The target is cytidylate kinase from Staphylothermus marinus. The site is a mostly helical surface in the C-terminal half of the enzyme, where exposed hydrophobic side chains lie among histidines and lysines.

Target sequence: MVVIVISGPPGGGKTTQARRVAEYFSLRYYSAGMIFREIARSRGLSLEELSIIAANDPSIDIEIDKRTYEEALKGNVVLDGHLTAWIVSNIADIKIYVTAPLHIRIKRIAERDNIDLNKAMHETIIREYVQKKRFMEYYGIDIDDLSIFDLVINTEKLSVEKTFNIIREFIEKFLKE

Starting design, a 63-residue minibinder: SDEYFEAFLRLMDRVVGYFDNPELVEHLIKLFEESPEETLEEFTSMTPEEVLERVKELYAAAQ

Structure prediction before any mutation:
């Protein structure tokens, strides 16, 4: 029952790679966003209503982390989430971090979300700052310490295809021993 | 402008972790948005601790 986690900051390329890995290895795919939507549904809330609550209530983030761990325990899964690898580090078989420099990531986010570059910059910097502080507060974990990861990839100079080929080969080697 | 954007984000990567107040982080962003070249000239050679202290001074002066 294999558990693969692909983590990394927004705009680094992790979701594209996580979906491709799940498809290639015939594994279930779960993301933090899917878990957020499941929580909203279970509480009878819209995504917008839950987003407002989550902005002011740390218990929502804690519930996401709990549900993420439960999905990892089921096995045969690729988990996609910025901070997910730390949450599931004790049960994940393979932990991969997919990132890029902040200026690259902000440009990608602005394009993806069709928003102004300065708006993407402002929102991204503040969101990541708050996430880092919350993760230290809740779990005592420094998210700048990447020592738990089996593979760390900077996607700045790599195509989606080249990044996938590297990740796929790493997973294949890891599983074969 | 693209050069200024990249340089600022490299600065932020280096320094933001030393901030313990999101209002100060927002203030540094606003300084860049208003005066990109001046902001980069002032802060790029500073240590993270020096950046934090200088931003505190500028934030206090702006209140």
């Amino acid at each position: 029952m294999v558990v693969i986690v692909i983590s990394g900051p927004p705009g680094g390329g992790k979701t594209t790679q996580a979906r491709r890995v799940a498809e290639y290895f015939s594994l279930r795919y779960y993301s933090a966003g899917m878990i957020f939507r499941e929580i909203a549904r279970s509480r009878g809330l819209s995504l917008e209503e839950l987003s407002i609550i989550a902005a002011n209530d740390p218990s929502i983030d804690i519930e996401i982390d709990k549900r993420t761990y439960e999905e990892a325990l089921k096995g045969n899964v690729v988990l996609d989430g910025h901070l997910t690898a730390w949450i599931v580090s004790n049960i994940a078989d393979i932990k991969i971090y997919v990132t890029a420099p902040l200026h690259i990531r902000i440009k990608r986010i602005a394009e993806r979300d069709n928003i102004d570059l300065n708006k993407a910059m402002h929102e991204t910097i503040i969101r990541e700052y708050v996430q880092k502080k919350r993760f230290m507060e809740y779990y005592g974990i420094d998210i700048d310490d990447l020592s738990i990861f089996d593979l760390v990839i900077n996607t700045e100079k790599l195509s989606v295809e080249k990044t996938f080929n590297i990740i796929r080969e790493f997973i294949e080697k890891f599983l074969k021993e | 402008s693209d050069e200024y954007f990249e340089a600022f984000l490299r600065l932020m990567d280096r320094v933001v972790g030393y901030f313990d107040n999101p209002e100060l982080v927002e203030h540094l962003i606003k300084l860049f948005e208003e005066s990109p070249e001046e902001t980069l000239e002032e802060f790029t050679s500073m240590t993270p601790e020096e950046v934090l202290e200088r931003v505190k001074e500028l934030y206090a002066a702006a209140q």

All structures and effects described here are computed predictions, and none has been checked by experiment. Every residue numbered above 100 belongs to the target, and the rest belong to the binder.

In the starting design, the binder's first helix lies against target L102, H103, I106, K107, L117, M121 and I125. A short loop then makes backbone hydrogen bonds to Y129, and the second helix runs back over Y129, I126, I125, H122 and M121. Each step mutates the best design so far, called the current lead, and is compared with it.

In step 1, the predicted outcome of E33V is a gain in binding to the target. Position 33, in the second helix, only grazes target N118 and M121 as either glutamate or valine, so the contacts do not explain the gain. A small nonpolar group may be easier than a carboxylate to accommodate beside the methionine. E33V is carried forward.

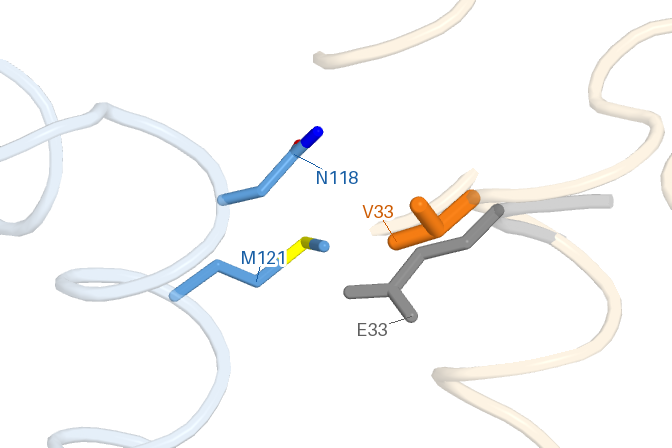
E33V beside target N118 and M121, with the old side chain in gray, the new one in orange and target residues in blue. Each close-up shows one of several predicted models, with close polar atoms joined by dashes; the discussion ignores those that don't recur across predictions.

Introduce F5Q, R10H and V25L in step 2 and what you get is a large decline in predicted binding. In the first helix, F5 lies against target H103, I106, K107, L117 and M121, whereas glutamine keeps only L117 and adds a hydrogen bond to N118. Nearby, binder L9 loses L102. H10 makes fuller contact with H103 than arginine does, and L25, in the second helix, adds I125 to I126 and Y129. Removing the aromatic ring from a hydrophobic patch is a plausible cause, although the mutations are not separated. None is kept.

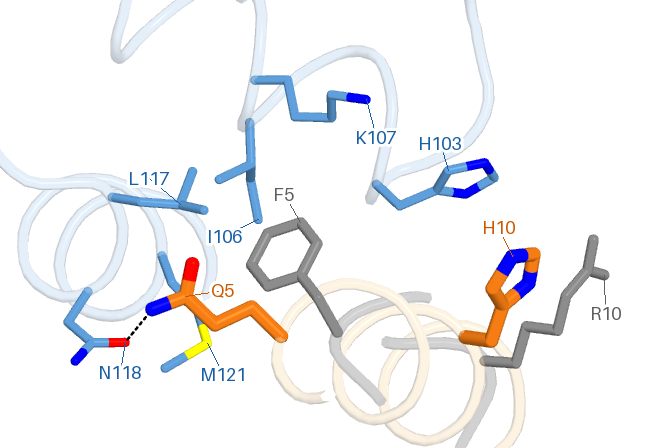
F5Q and R10H with target H103, I106, K107, L117, N118 and M121.

Step 3 is E26A, and modelled binding stays put. The glutamate, in the second helix, rests against target H122 and I126, which alanine hardly reaches. The first helix also adjusts: F5 trades I106 and K107 for N118, E6 gains a salt bridge to K107, and L9 loses L102. Either the glutamate contributes little or these shifts offset its loss. The current lead is unchanged.

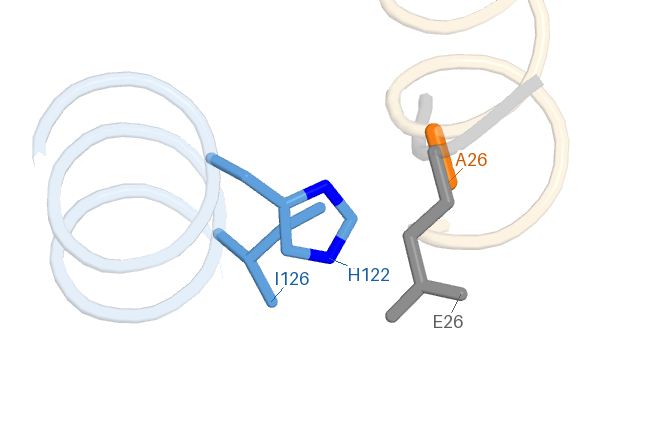
E26A with target H122 and I126.

In step 4, the outcome of L9S, N21S and E26A together is a predicted gain in binding. Serine at position 9, in the first helix, keeps the leucine's contacts with target L102 and H103 but gives up I106 and M121. Loop residue 21 retains its backbone hydrogen bond to Y129, and A26 again largely withdraws from H122 and I126. These contacts offer no clear reason for the gain. Since E26A alone is neutral, L9S or N21S may be responsible, singly or in combination. All three join E33V in the current lead.

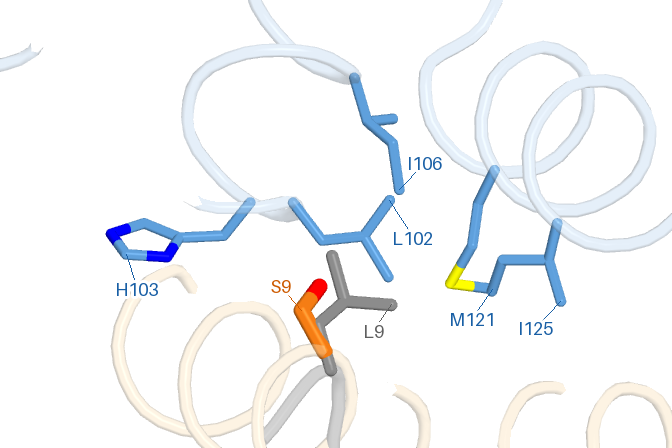
L9S with target L102, H103, I106, M121 and I125.

Introduce D2Y in step 5 and there is no shift in computed binding. At the start of the first helix, the aspartate's salt bridge with target K107 gives way to a tyrosine lying against the same lysine. Binder F5 loses contact with K107, and V33 with N118. The aromatic contact may roughly make up for the ion pair. D2 is retained.

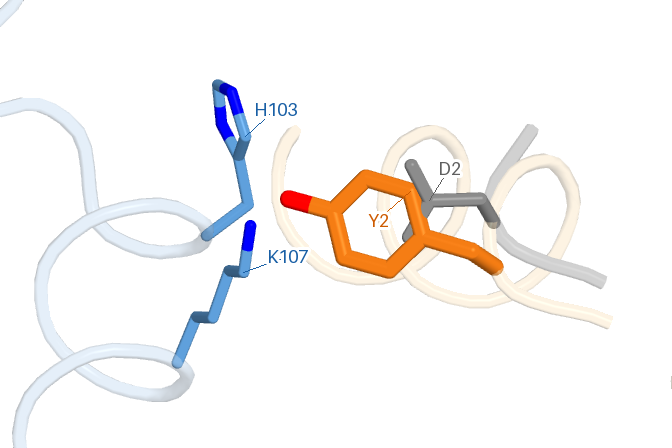
D2Y with target H103 and K107.

With P22M, in step 6, predicted binding holds steady. The proline at the start of the second helix touches target Y129, and the longer methionine reaches I126 as well. The added hydrophobic contact brings no evident benefit, and the mutation is not kept.

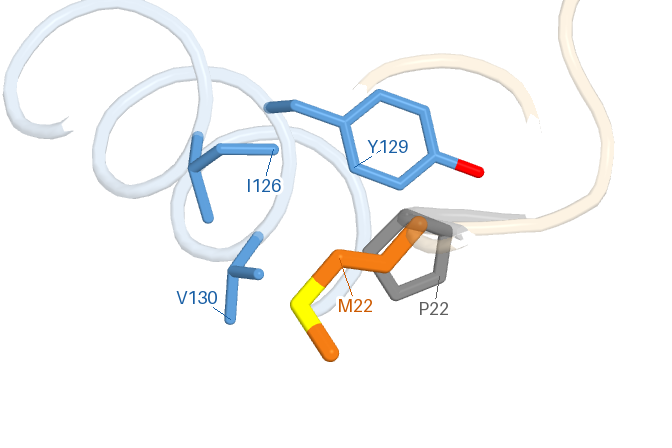
P22M with target I126, Y129 and V130.

In step 7, the outcome of P22V is no real change in modelled binding. Valine also spans target I126 and Y129, while the distant salt bridge from binder D2 to K107 is lost. Position 22 appears to accept nonpolar side chains of quite different shapes, and proline stays.

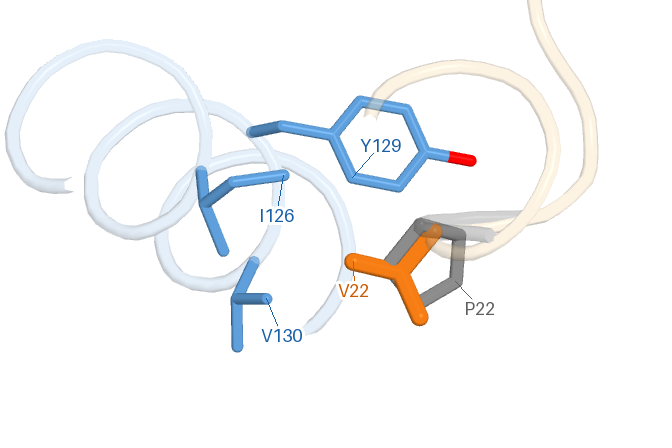
P22V with target I126, Y129 and V130.

Introduce E6Y, D13F and F19I in step 8 and the result is a steep decline in predicted binding. In the first helix, tyrosine at position 6 keeps the contact with target H103, but phenylalanine at 13 loses the aspartate's contact with L102 and finds no lasting partner. In the loop, F19 has backbone hydrogen bonds to Y129 and K133, and isoleucine retains only the former. The changes at 13 and 19 are both plausible causes, but this variant cannot apportion the effect. It is set aside.

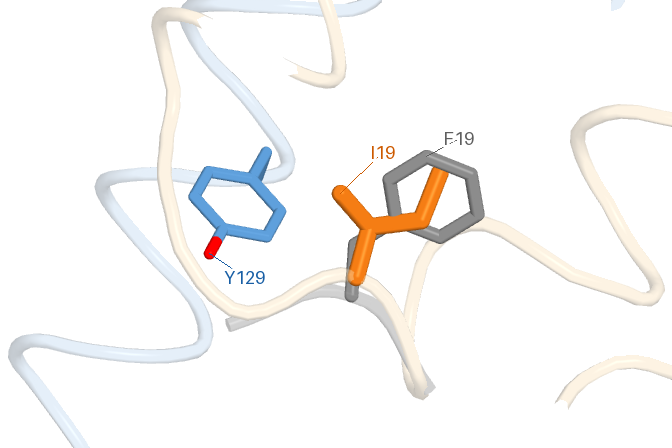
F19I with target Y129.

Step 9 is F19V alone, and computed binding goes down. Like isoleucine, valine keeps the backbone hydrogen bond to target Y129 and loses the one to K133, while neighbouring D20 gains a backbone bond to Y129. Because these are main-chain interactions, the side chain probably acts indirectly, perhaps because branching at the β-carbon alters the loop's preferred shape. F19 remains.

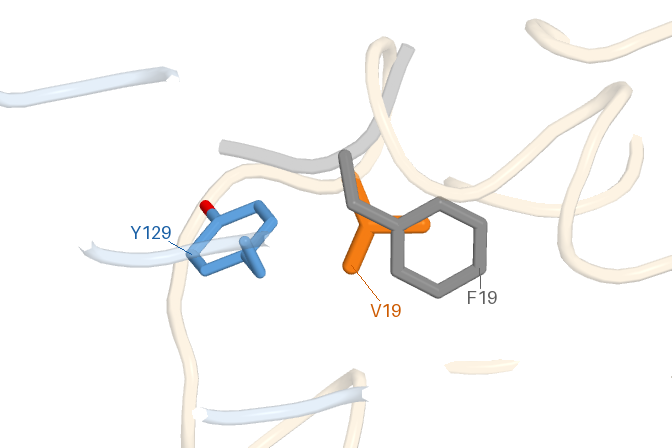
F19V with target Y129.

In step 10, the predicted outcome of A26E, which restores the starting residue, is no real change in binding. Glutamate again lies against target H122 and I126, and it hydrogen-bonds to the histidine. Elsewhere, F19 gains contact with Y129, while the D2–K107 salt bridge and the V33–N118 contact disappear. Together with step 3, this suggests that position 26 has little preference between the two residues. Alanine stays.

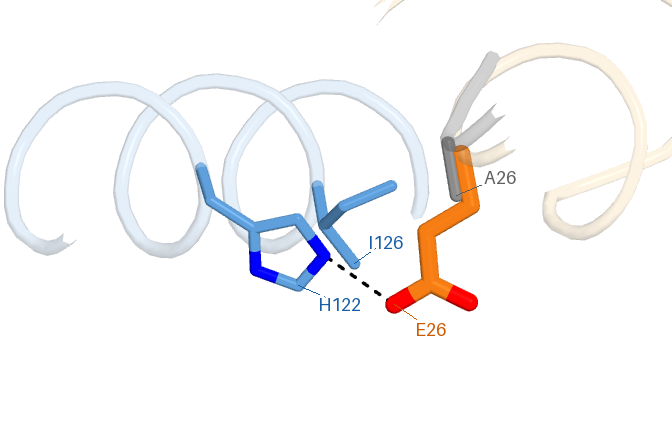
A26E with target H122 and I126.

Introduce G17E in step 11 and what you get is no shift in expected binding. At the end of the first helix, glutamate preserves the glycine's backbone hydrogen bond to target K133 and adds a salt bridge with K132. It also comes close to the negatively charged D144, and binder D2 loses its pairing with K107. Attraction and repulsion may cancel, and the current lead keeps its glycine.

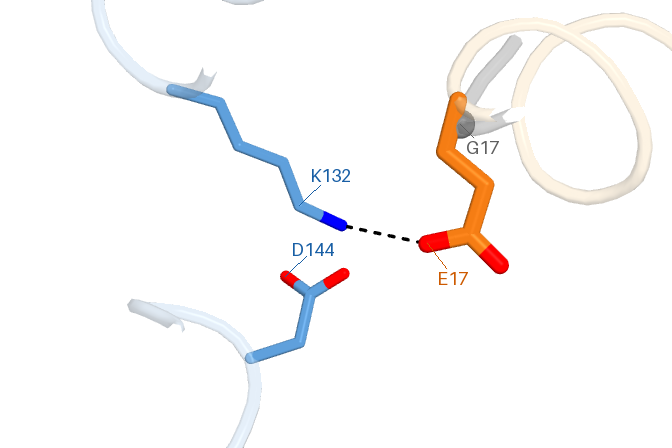
G17E with target K132 and D144.

Step 12 combines F5Y, D13E and V16I, all in the first helix, and predicted binding stays level. Tyrosine keeps target L117 and M121 and hydrogen-bonds to N118, but leaves H103, I106 and K107. E13 adds a hydrogen bond to the backbone of L102, and I16 meets Y129 as valine does. Binder F19 gains contact with Y129, and D2 loses its salt bridge. The neutral result could conceal opposing effects, and the combination is not kept.

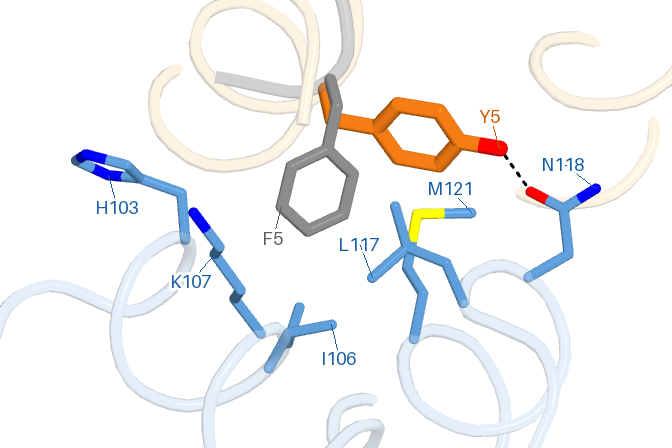
F5Y with target H103, I106, K107, L117, N118 and M121.

In step 13, the outcome of D20K is no appreciable change in computed binding. This loop residue only brushes target Y129 as either aspartate or lysine. Indifference to a charge reversal suggests that the side chain has little part in the interface. D20 stays.

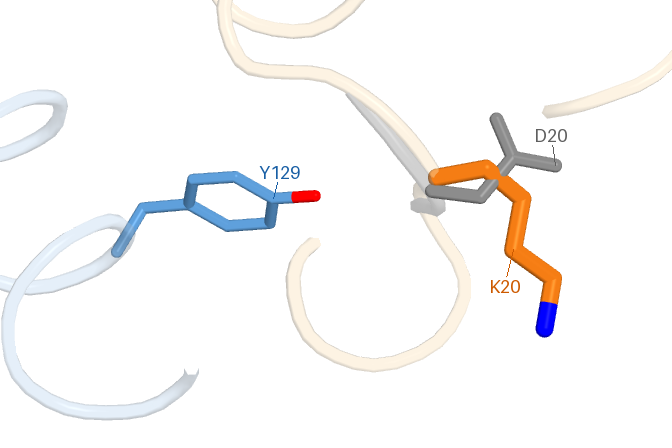
D20K with target Y129.

Introduce S1N, D2E and V16P in step 14 and you get a decline in modelled binding. The N-terminal residue has no persistent target contact in either form, and E2 preserves the salt bridge with target K107. Proline at 16 loses most of the valine's contact with Y129, and D13, a turn away, loses L102. Proline lacks the amide hydrogen that a helix relies on, so distortion of the first helix is a likely explanation, though V16P is not tested alone. None of these mutations is kept.

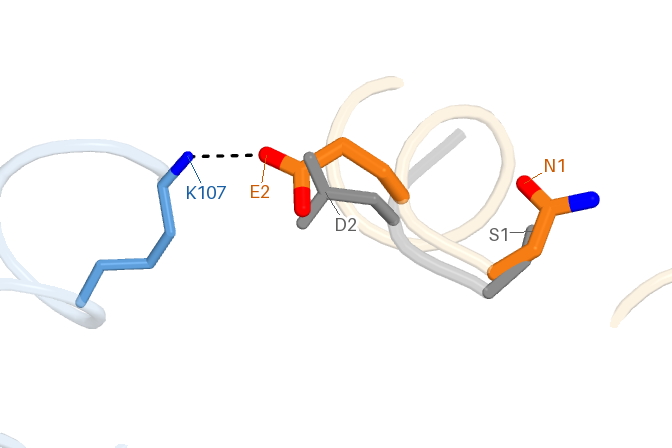
D2E and S1N with target K107.

Step 15 is D13E alone, and predicted binding goes up slightly. Both acids touch target L102, but glutamate also hydrogen-bonds to its backbone. The extra methylene presumably brings the carboxylate within reach of an amide at the start of the target helix, where backbone NH groups often lack partners. The same bond appears in step 12, where the other mutations may mask a small benefit. D13E enters the current lead.

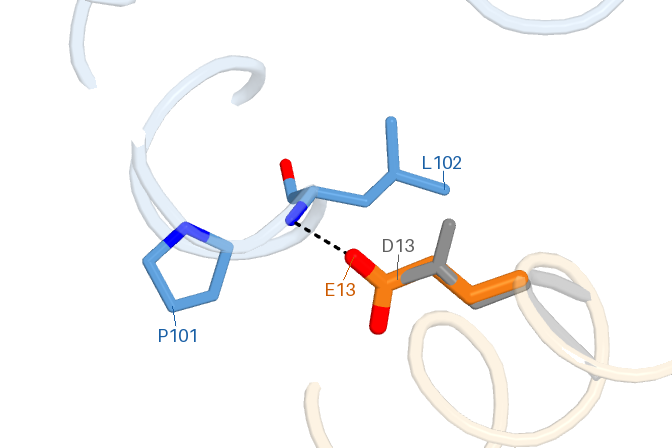
D13E with target P101 and L102.

In step 16, the computed outcome of F19L is no real change in binding. Leucine keeps the backbone hydrogen bond to target Y129 and loses the one to K133, and D20 gains a backbone bond to Y129, all as with valine. G17 also loses its bond to K133, and I29 its contact with I126. Loss of the K133 bond therefore cannot by itself explain step 9. Shape or size fits better, since leucine, like phenylalanine, is bulky and unbranched at the β-carbon. F19 is retained.

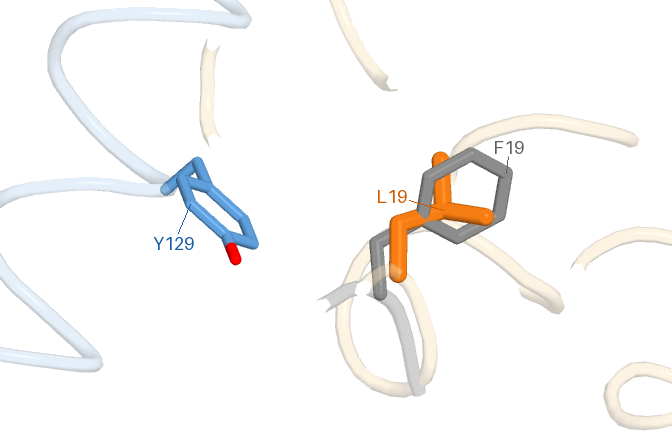
F19L with target Y129.

Introduce E13Y in step 17 and the result is a decline in predicted binding. Tyrosine gives up the hydrogen bond to the backbone of target L102 and makes only glancing contact with L102 and D144, while binder I29 loses I126. In keeping with D13F in step 8, an aromatic ring seems a poor substitute for a carboxylate here. E13 stays.

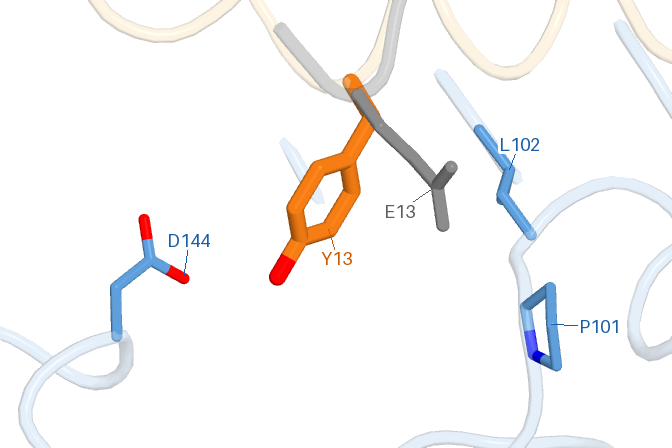
E13Y with target P101, L102 and D144.

With D20Y, in step 18, modelled binding stays put. The aspartate's marginal contact with target Y129 becomes a backbone hydrogen bond, but the new ring finds no surface of its own on the target. Acidic, basic and aromatic residues thus fare alike at this loop position, and the current lead is unchanged.

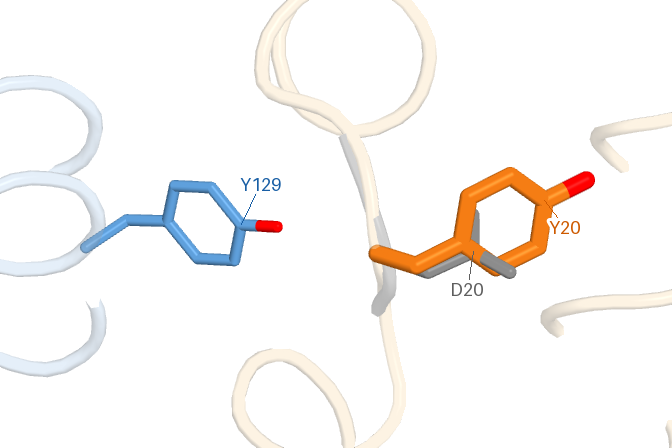
D20Y with target Y129.

In step 19, the outcome of F32M is no real change in predicted binding. The phenylalanine, in the second helix, rests against target M121, whereas methionine makes no consistent target contact. Binder G17 also loses its backbone bond to K133. The change may be tolerated because F5 and F8 still cover M121. F32 is retained.

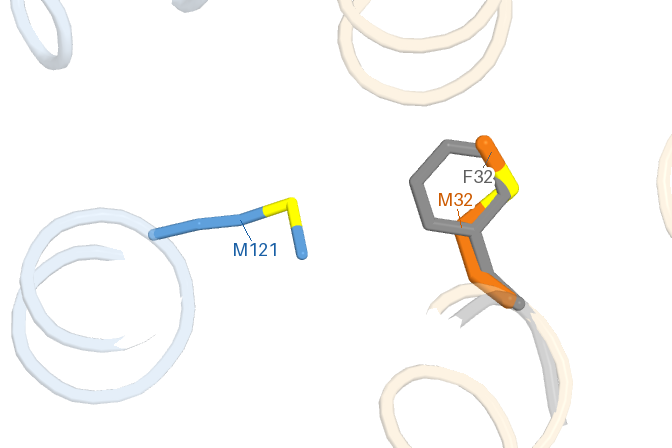
F32M with target M121.

The best design overall is the lead from step 15, which carries L9S, D13E, N21S, E26A and E33V. It is predicted to bind far better than the starting design, and its interface is modelled with confidence.

Final sequence: SDEYFEAFSRLMERVVGYFDSPELVAHLIKLFVESPEETLEEFTSMTPEEVLERVKELYAAAQ

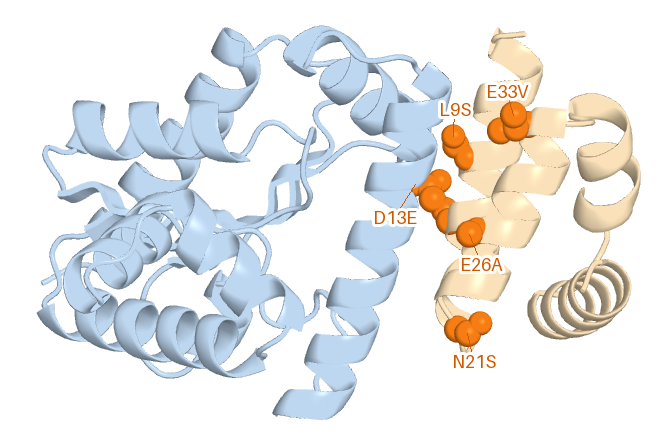
The final complex, with the target in pale blue, the binder in pale orange and the side chains that differ from the start as orange spheres.

Against this target, the predictions favor a binder that covers the hydrophobic surface with two helices and places hydrogen bonds along its edges. Binder F5 spans the patch formed by target H103, I106, K107, L117 and M121, with F8 also on M121. M12, V25 and I29 cover I125 and I126, while V16, P22 and V25 meet Y129. Of these positions, only 22 is varied alone, so the case for nonpolar residues rests largely on the modelled structure.

The single mutations favor valine over glutamate at 33, and slightly favor glutamate over aspartate at 13, where it reaches the L102 backbone. The loop that bonds to Y129 does best with phenylalanine or leucine at 19. Serines at 9 and 21 are favored as part of a set with alanine at 26. Positions 2, 17, 20, 22, 26 and 32 tolerate the single substitutions tried, and added contacts there bring no predicted gain.

The predictions argue against an aromatic residue at 13 and a β-branched residue at 19. With less certainty, because each appears only alongside other mutations, they also argue against glutamine in place of the ring at 5 and proline within the first helix at 16.